Sidechain changes in a minibinder against a DUF5753 protein

The target was a DUF5753 domain-containing protein from Streptosporangiaceae, and the sequence used may represent just one domain of it.

Target sequence: MAVLHPRRVAWEGARIFVVAAKSDAYPWLSENVGHYLGIMYQLQLSETRLRLQAETGAAAAETAYEEVGAWRARLDDLLDTHPGTASILTQLITETTARLP

The binder was a 76-residue helical miniprotein.

Starting sequence: QELSADEKKEAVKELFNDFMKKFKKENKGASNDEEEKKIKRYLKRRLRRMMSLLKKVIKKEKKQKKKKKKKKKKKK

This is the structural model for those sequences.
Amino acid sequence: MAVLHPRRVAWEGARIFVVAAKSDAYPWLSENVGHYLGIMYQLQLSETRLRLQAETGAAAAETAYEEVGAWRARLDDLLDTHPGTASILTQLITETTARLP
Amino acid sequence: QELSADEKKEAVKELFNDFMKKFKKENKGASNDEEEKKIKRYLKRRLRRMMSLLKKVIKKEKKQKKKKKKKKKKKK
Repeated sequence: MAVLHPRRVAWEGARIFVVAAKSDAYPWLSENVGHYLGIMYQLQLSETRLRLQAETGAAAAETAYEEVGAWRARLDDLLDTHPGTASILTQLITETTARLP
Repeated sequence: QELSADEKKEAVKELFNDFMKKFKKENKGASNDEEEKKIKRYLKRRLRRMMSLLKKVIKKEKKQKKKKKKKKKKKK
């Protein structure tokens, strides 16, 4: 069981959030992001999903890349201001990954 | 279980309403009115953007359903 450093947690969280946003894991992730991280992050995740759903093909891939960057910045800032959320975010990453194909 | 177009719209609106209730409760004391107005403007713009994106998604889903119905008729 490895303890993830904050930079790794933000990077992995960003990737997993974007991957999960279009998946069957989204309803679970959305609920738990709102509960543990807060309603603003839940709104932002909903926007990520809508952006990804609105595009197809290469445009969707480019949008996904942009959203990973945006989420990485958000989670870096969250962990800088509230370092105690690292354990919660690690749990969300683990549980979300288990719900992906 | 897919949410309907109306259910998706309602879910987004409910999240914004919950945020506004929480914000108002935390700021019912002597808060800075200018800062509150800025946050409300930001949230209203975000809601409009999300509703615009949702309209695009709903239109895309309707077009996809029409294509599937045409394929079923053609096979028959």

The site lay along a mostly helical stretch of the target. It offered hydrophobic side chains at Ile39, Met40, Leu43 and Leu50, with charged Glu47 and Arg51 among them and a loop at Glu55 and Thr56. The binder faced it with two helices.

All structures and binding changes were computed, and none was checked by experiment. Each step mutated the binder and was compared with the parent, the best design up to that point.

1. Arg49Ser shortened an arginine on the second helix that formed a salt bridge with target Glu47 but also sat near the positive target Arg51. Predicted binding was essentially unchanged, and the parent was kept. Serine only grazed Glu47, so losing an attraction and a repulsion together may have evened out.

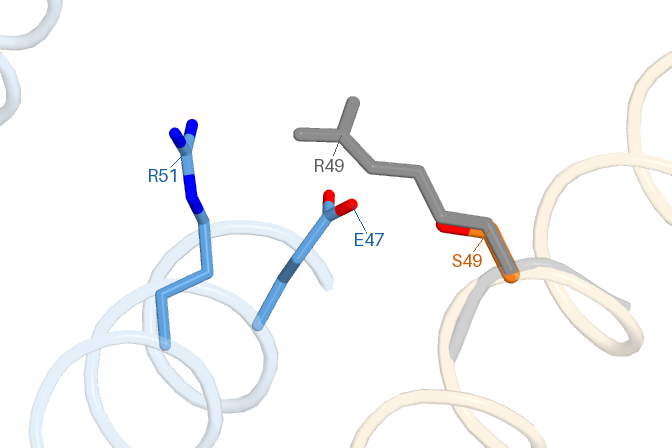
Arg49Ser beside target Glu47 and Arg51, with the old side chain in gray, the new one in orange and target residues in blue. Throughout, dashed lines are the polar contacts of just the one model drawn; the text follows the consensus of the predictions, so the two can differ.

2. Leu54Asp put a negative charge in place of a second-helix leucine that brushed target Leu50. The variant underperformed in silico and was dropped. It had no reliable pose, but a carboxylate would plausibly be costly beside a hydrophobic side chain.

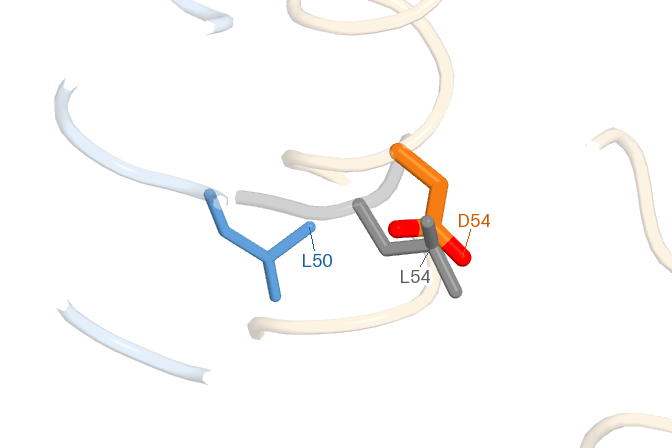
Leu54Asp near target Leu50, with the variant overlaid on the parent's pose.

3. Leu54Trp replaced that same leucine, at the edge of target Leu50, with a large aromatic ring. This was predicted to weaken binding, so leucine stayed. Again the model could not place the binder with confidence. Together, the two substitutions suggested a position sensitive to both polarity and size.

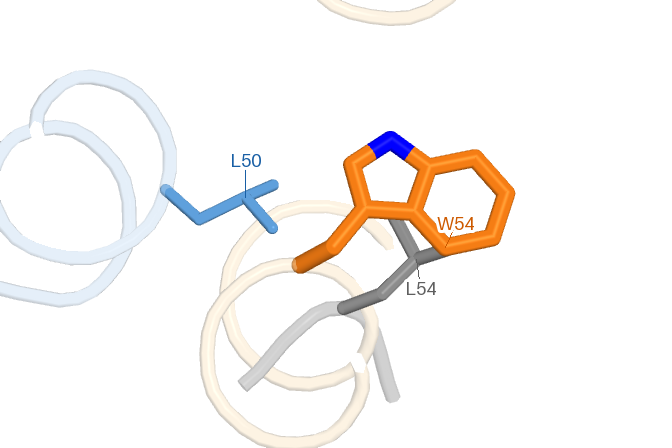
Leu54Trp near target Leu50, with the variant overlaid on the parent's pose.

4. Arg46Lys kept the positive charge of a second-helix residue that lay against target Glu47, paired with its carboxylate and came close to target Arg74. The variant outperformed in silico and became the parent. Lysine retained the salt bridge without the close approach to Arg74, probably preserving the attraction while easing the repulsion.

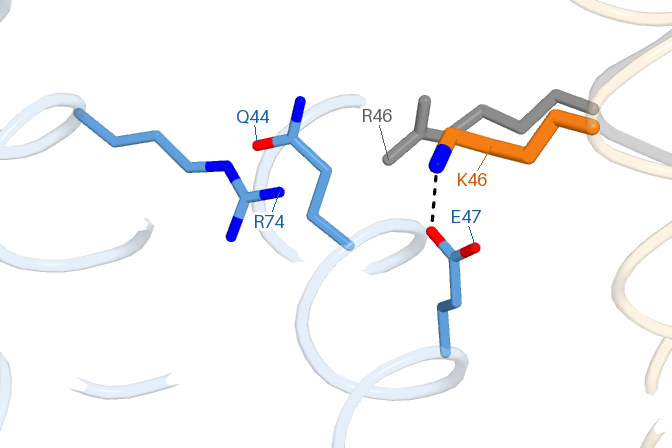
Arg46Lys with target Gln44, Glu47 and Arg74.

5. Met50His, Leu53Trp and Lys60Tyr came together on the second helix. The methionine had rested on target Ser46, Glu47 and Leu50, and the leucine on target Leu50 and Arg51. The lysine had touched target Thr56 and hydrogen-bonded to the backbone of Gln53 and Glu55. By the model, the variant was far less likely to bind, and it was discarded. No dependable pose emerged. Rigid rings may have fitted poorly where flexible chains had been, though no single mutation could be blamed.

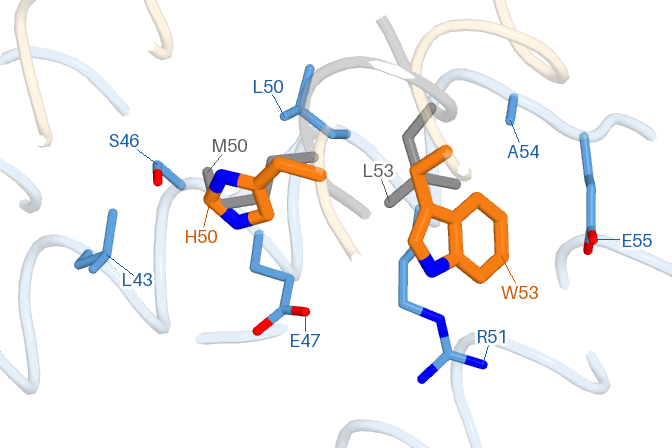
Met50His and Leu53Trp with target residues including Ser46, Glu47, Leu50 and Arg51.

6. Gln1Asn altered the binder's first residue, which had no lasting target contact, while Met50Ile altered the methionine spanning target Ser46, Glu47 and Leu50. The pair underperformed in silico and was not kept. Isoleucine reached only Glu47. Binder Tyr42 gained a hydrogen bond to target Gln44, but binder Leu15 and Lys22 lost their contacts with target Gln42 and Ile39, respectively. The shorter, branched chain at position 50 was the likelier cause, although it was not tested alone.

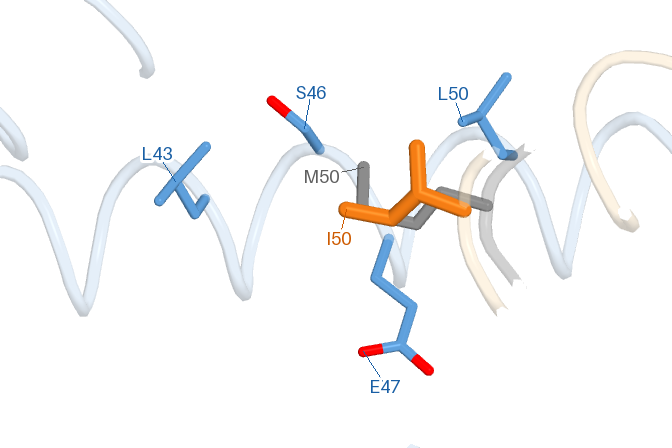
Met50Ile with target Leu43, Ser46, Glu47 and Leu50.

7. Phe16Tyr and Phe19Tyr added hydroxyls to the first helix, and Leu53Ala trimmed the second. Phe16 had contacted target Leu43, Phe19 had covered target Ile39, Met40 and Leu43, and Leu53 had met target Leu50 and Arg51. The combination was predicted to weaken binding greatly, and the parent stood. With no trustworthy pose, the cause remained open: a buried hydroxyl and the loss of leucine's hydrophobic surface were both possible.

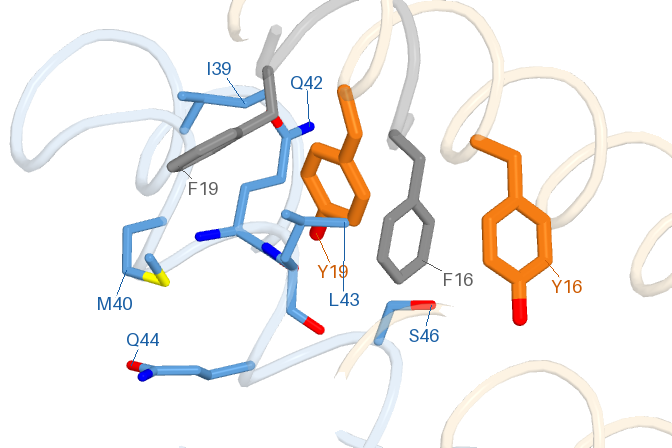
Phe19Tyr and Phe16Tyr overlaid on the parent's pose, near target residues including Ile39, Met40 and Leu43.

8. Phe19Tyr was then made alone, on the ring covering target Ile39, Met40 and Leu43. It performed about as well as the parent in silico and was not adopted. Tyrosine kept the same contacts, so the hydroxyl seemed tolerated. The previous loss therefore probably involved the other mutations, separately or in combination.

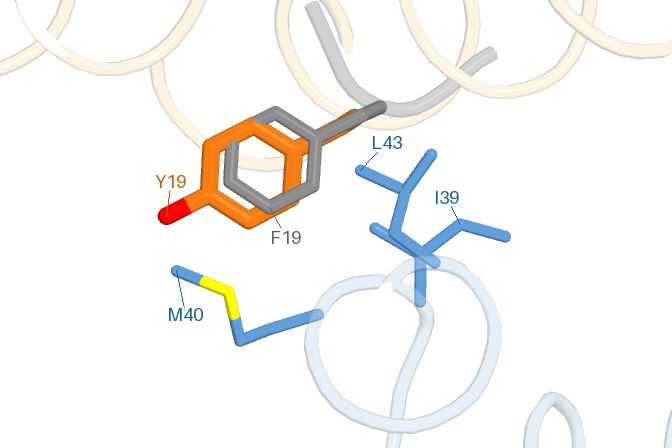
Phe19Tyr with target Ile39, Met40 and Leu43.

9. Leu47Phe enlarged a second-helix residue with no persistent target contact, and Arg49Ile removed an arginine salt-bridged to target Glu47. The model rated the variant more likely to bind, and both mutations were carried forward. Phenylalanine made no stable target contact at this stage, and isoleucine only skimmed Glu47. The contacts did not explain the gain, though better packing within the binder was one possibility.

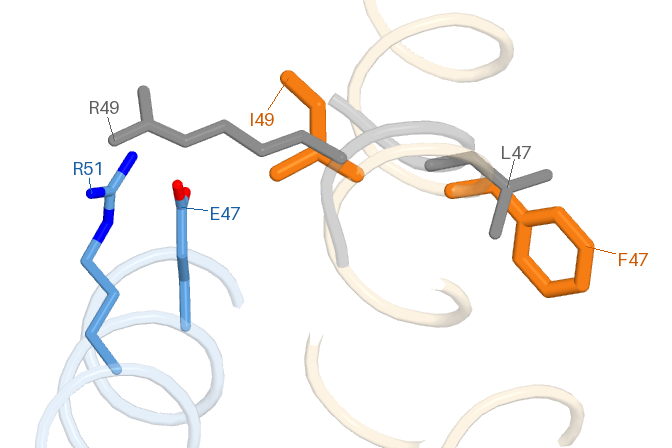
Arg49Ile and Leu47Phe with target Glu47 and Arg51.

10. Phe23Tyr added a hydroxyl to a first-helix ring that had no regular contact with the target. Predicted binding held level, and the parent remained. Tyrosine also stayed clear of the target, which probably left the hydroxyl little to do.

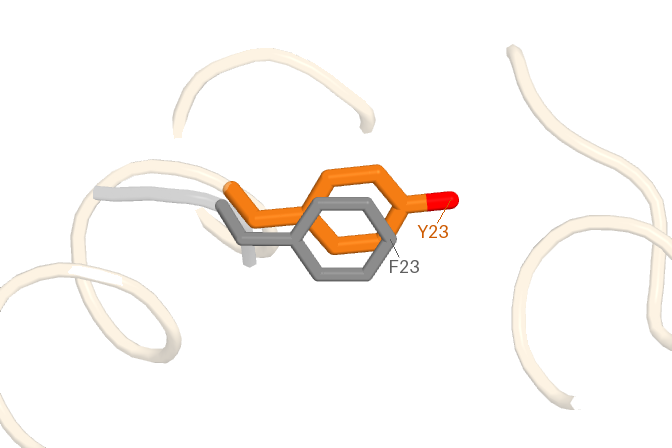
Phe23Tyr, with no target residue close enough to be drawn.

11. Lys28Pro changed a residue in the loop between the binder's helices, away from the interface. The variant was about as likely to bind, by the model, and was set aside. Proline made no lasting contact either, and the loop apparently accommodated its rigidity.

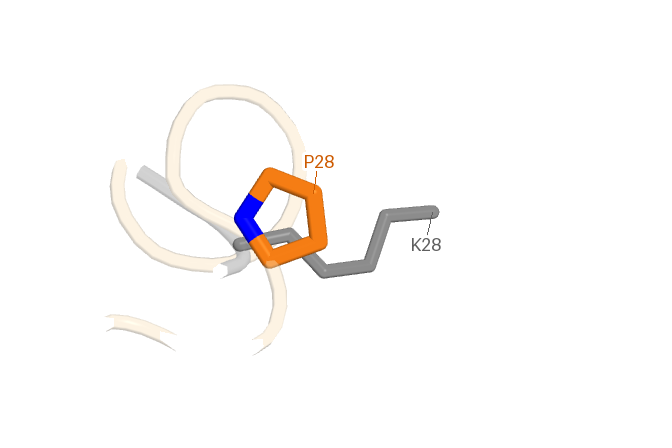
Lys28Pro, with no target residue near enough to appear.

12. Val12Glu, Phe16Pro and Lys56Glu were combined. The valine had lightly touched target Leu50, the phenylalanine had lain against target Leu43, and the lysine against target Ala54. This variant underperformed by a wide margin in silico and was rejected. Its pose was too uncertain to read. Proline could have disrupted the first helix, and the glutamates brought negative charge near target Leu50 and Glu55, but these effects were not separated.

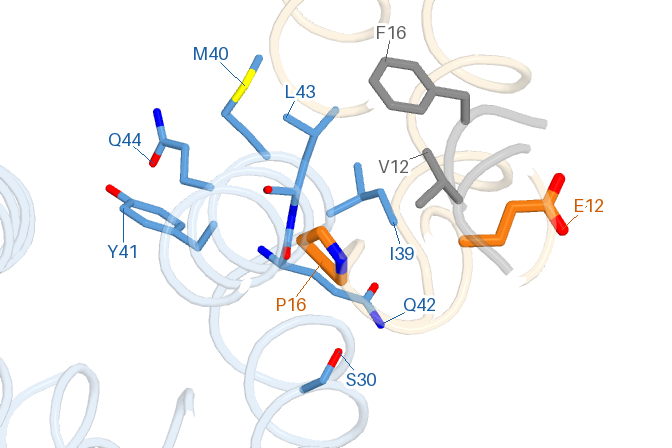
Phe16Pro and Val12Glu overlaid on the parent's pose, near target residues including Ile39, Gln42 and Leu43.

13. Phe19Leu exchanged the ring resting on target Ile39 and Met40 for a smaller aliphatic chain. It was predicted to weaken binding, and phenylalanine was retained. Leucine still reached both residues, but binder Lys46 lost a contact with target Leu43. Since tyrosine had been tolerated, this patch seemed to prefer a broad aromatic surface.

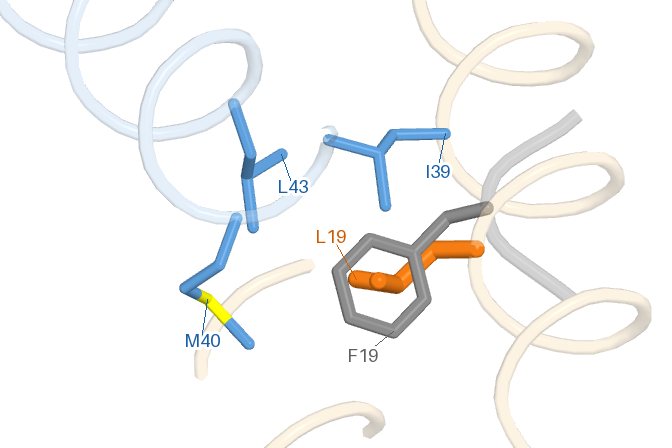
Phe19Leu with target Ile39, Met40 and Leu43.

14. Tyr42Glu replaced a second-helix ring lying on target Met40, and Lys46Arg reverted the lysine that touched target Leu43 and formed a salt bridge with target Glu47. The pair was far less likely to bind, by the model, and went no further. Glutamate still met Met40. Arginine kept the salt bridge but shifted toward target Gln44 and again approached target Arg74. The first helix exchanged contacts too, with binder Phe19 leaving target Met40 and gaining Gln42. Renewed repulsion fitted step 4, and a charge against methionine may have added to the cost.

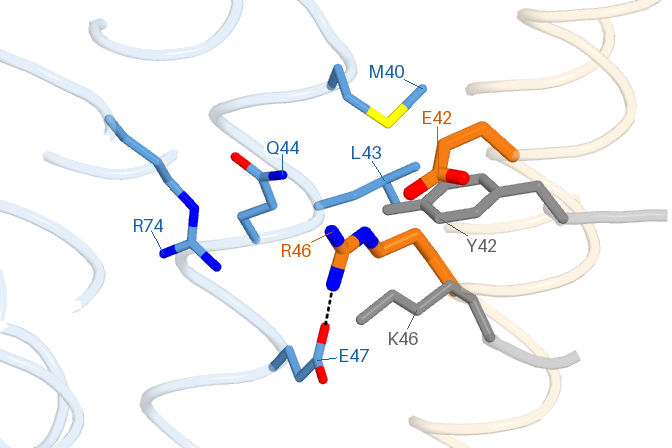
Lys46Arg and Tyr42Glu with target Met40, Leu43, Gln44, Glu47 and Arg74.

15. Val12Ile, Lys22Gln and Phe23Tyr all lay on the first helix. The valine had grazed target Leu50, the lysine had leaned on target Ile39, and the phenylalanine had no consistent target contact. Together they were predicted to strengthen binding, giving a new parent. Contacts at these positions were unchanged and offered no clear explanation. Because Phe23Tyr alone had been neutral, the gain probably needed at least one of the other mutations.

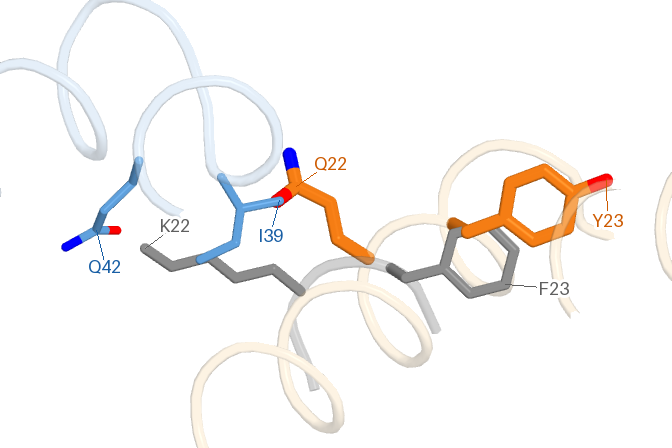
Lys22Gln and Phe23Tyr with target Ile39 and Gln42.

16. Phe16Val shrank the first-helix residue that lay against target Leu43. The variant outperformed its parent in silico and was kept. Valine had no steady target contact, but binder Phe19 now reached target Leu43, and binder Tyr23 settled onto target Ile39 and Met40. Binder Leu15 lost target Gln42, and binder Lys56 lost a salt bridge with target Glu55. Removing bulk may have let the helix seat its other rings better, an opportunity that tyrosine would not have offered and that proline could have spoiled by bending the helix.

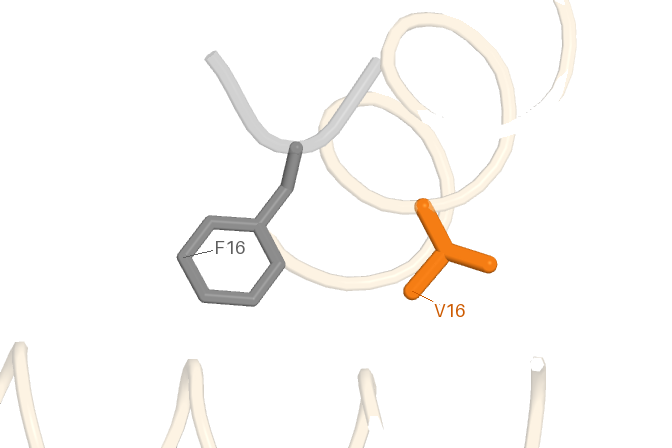
Phe16Val, with the old binder overlaid on the new pose and no target residue close enough to be drawn.

The design from step 16 was the best overall. It carried Val12Ile, Phe16Val, Lys22Gln, Phe23Tyr, Arg46Lys, Leu47Phe and Arg49Ile. It far outperformed the starting design in silico, and its interface was modelled with confidence.

Final sequence: QELSADEKKEAIKELVNDFMKQYKKENKGASNDEEEKKIKRYLKRKFRIMMSLLKKVIKKEKKQKKKKKKKKKKKK

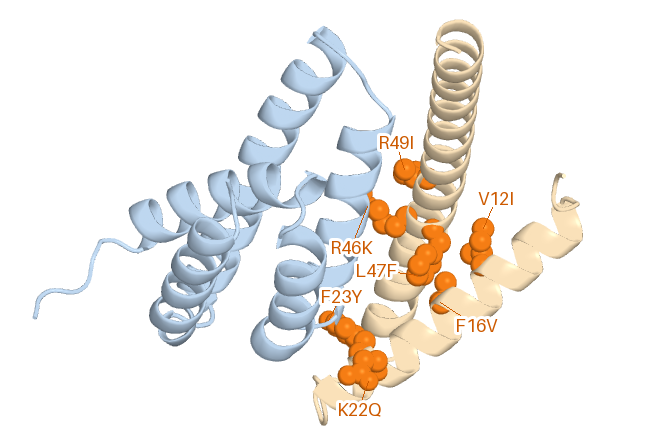
The final complex, with the target in pale blue, the binder in pale orange and side chains that differ from the start as orange spheres.

The predictions favored a binder that covered target Ile39, Met40 and Leu43 with aromatic rings. Position 19 was the best-tested example, accepting phenylalanine or tyrosine and doing worse with leucine. Binder Tyr23, Tyr42 and Phe47 completed that cover in the final model, while a small valine at position 16 seemed to leave them room. Binder Gln22 and Glu26 flanked target Ile39, with Glu26 hydrogen-bonding to its backbone.

Farther along, the model favored lysine at position 46 to pair with target Glu47, while the salt bridge from position 49 was dispensable. Binder Met50, Leu53 and Leu54 supplied aliphatic contact around target Leu50. Binder Lys56 and Val57 met target Ala54, and Lys60 hydrogen-bonded to the backbone beside it.

The predictions argued against arginine near target Arg74 and against aspartate or tryptophan at binder position 54. With less certainty, because these mutations came in groups, they also disfavored replacing binder Met50 or Leu53, placing proline in the first helix, and setting acidic side chains against the target's hydrophobic surface.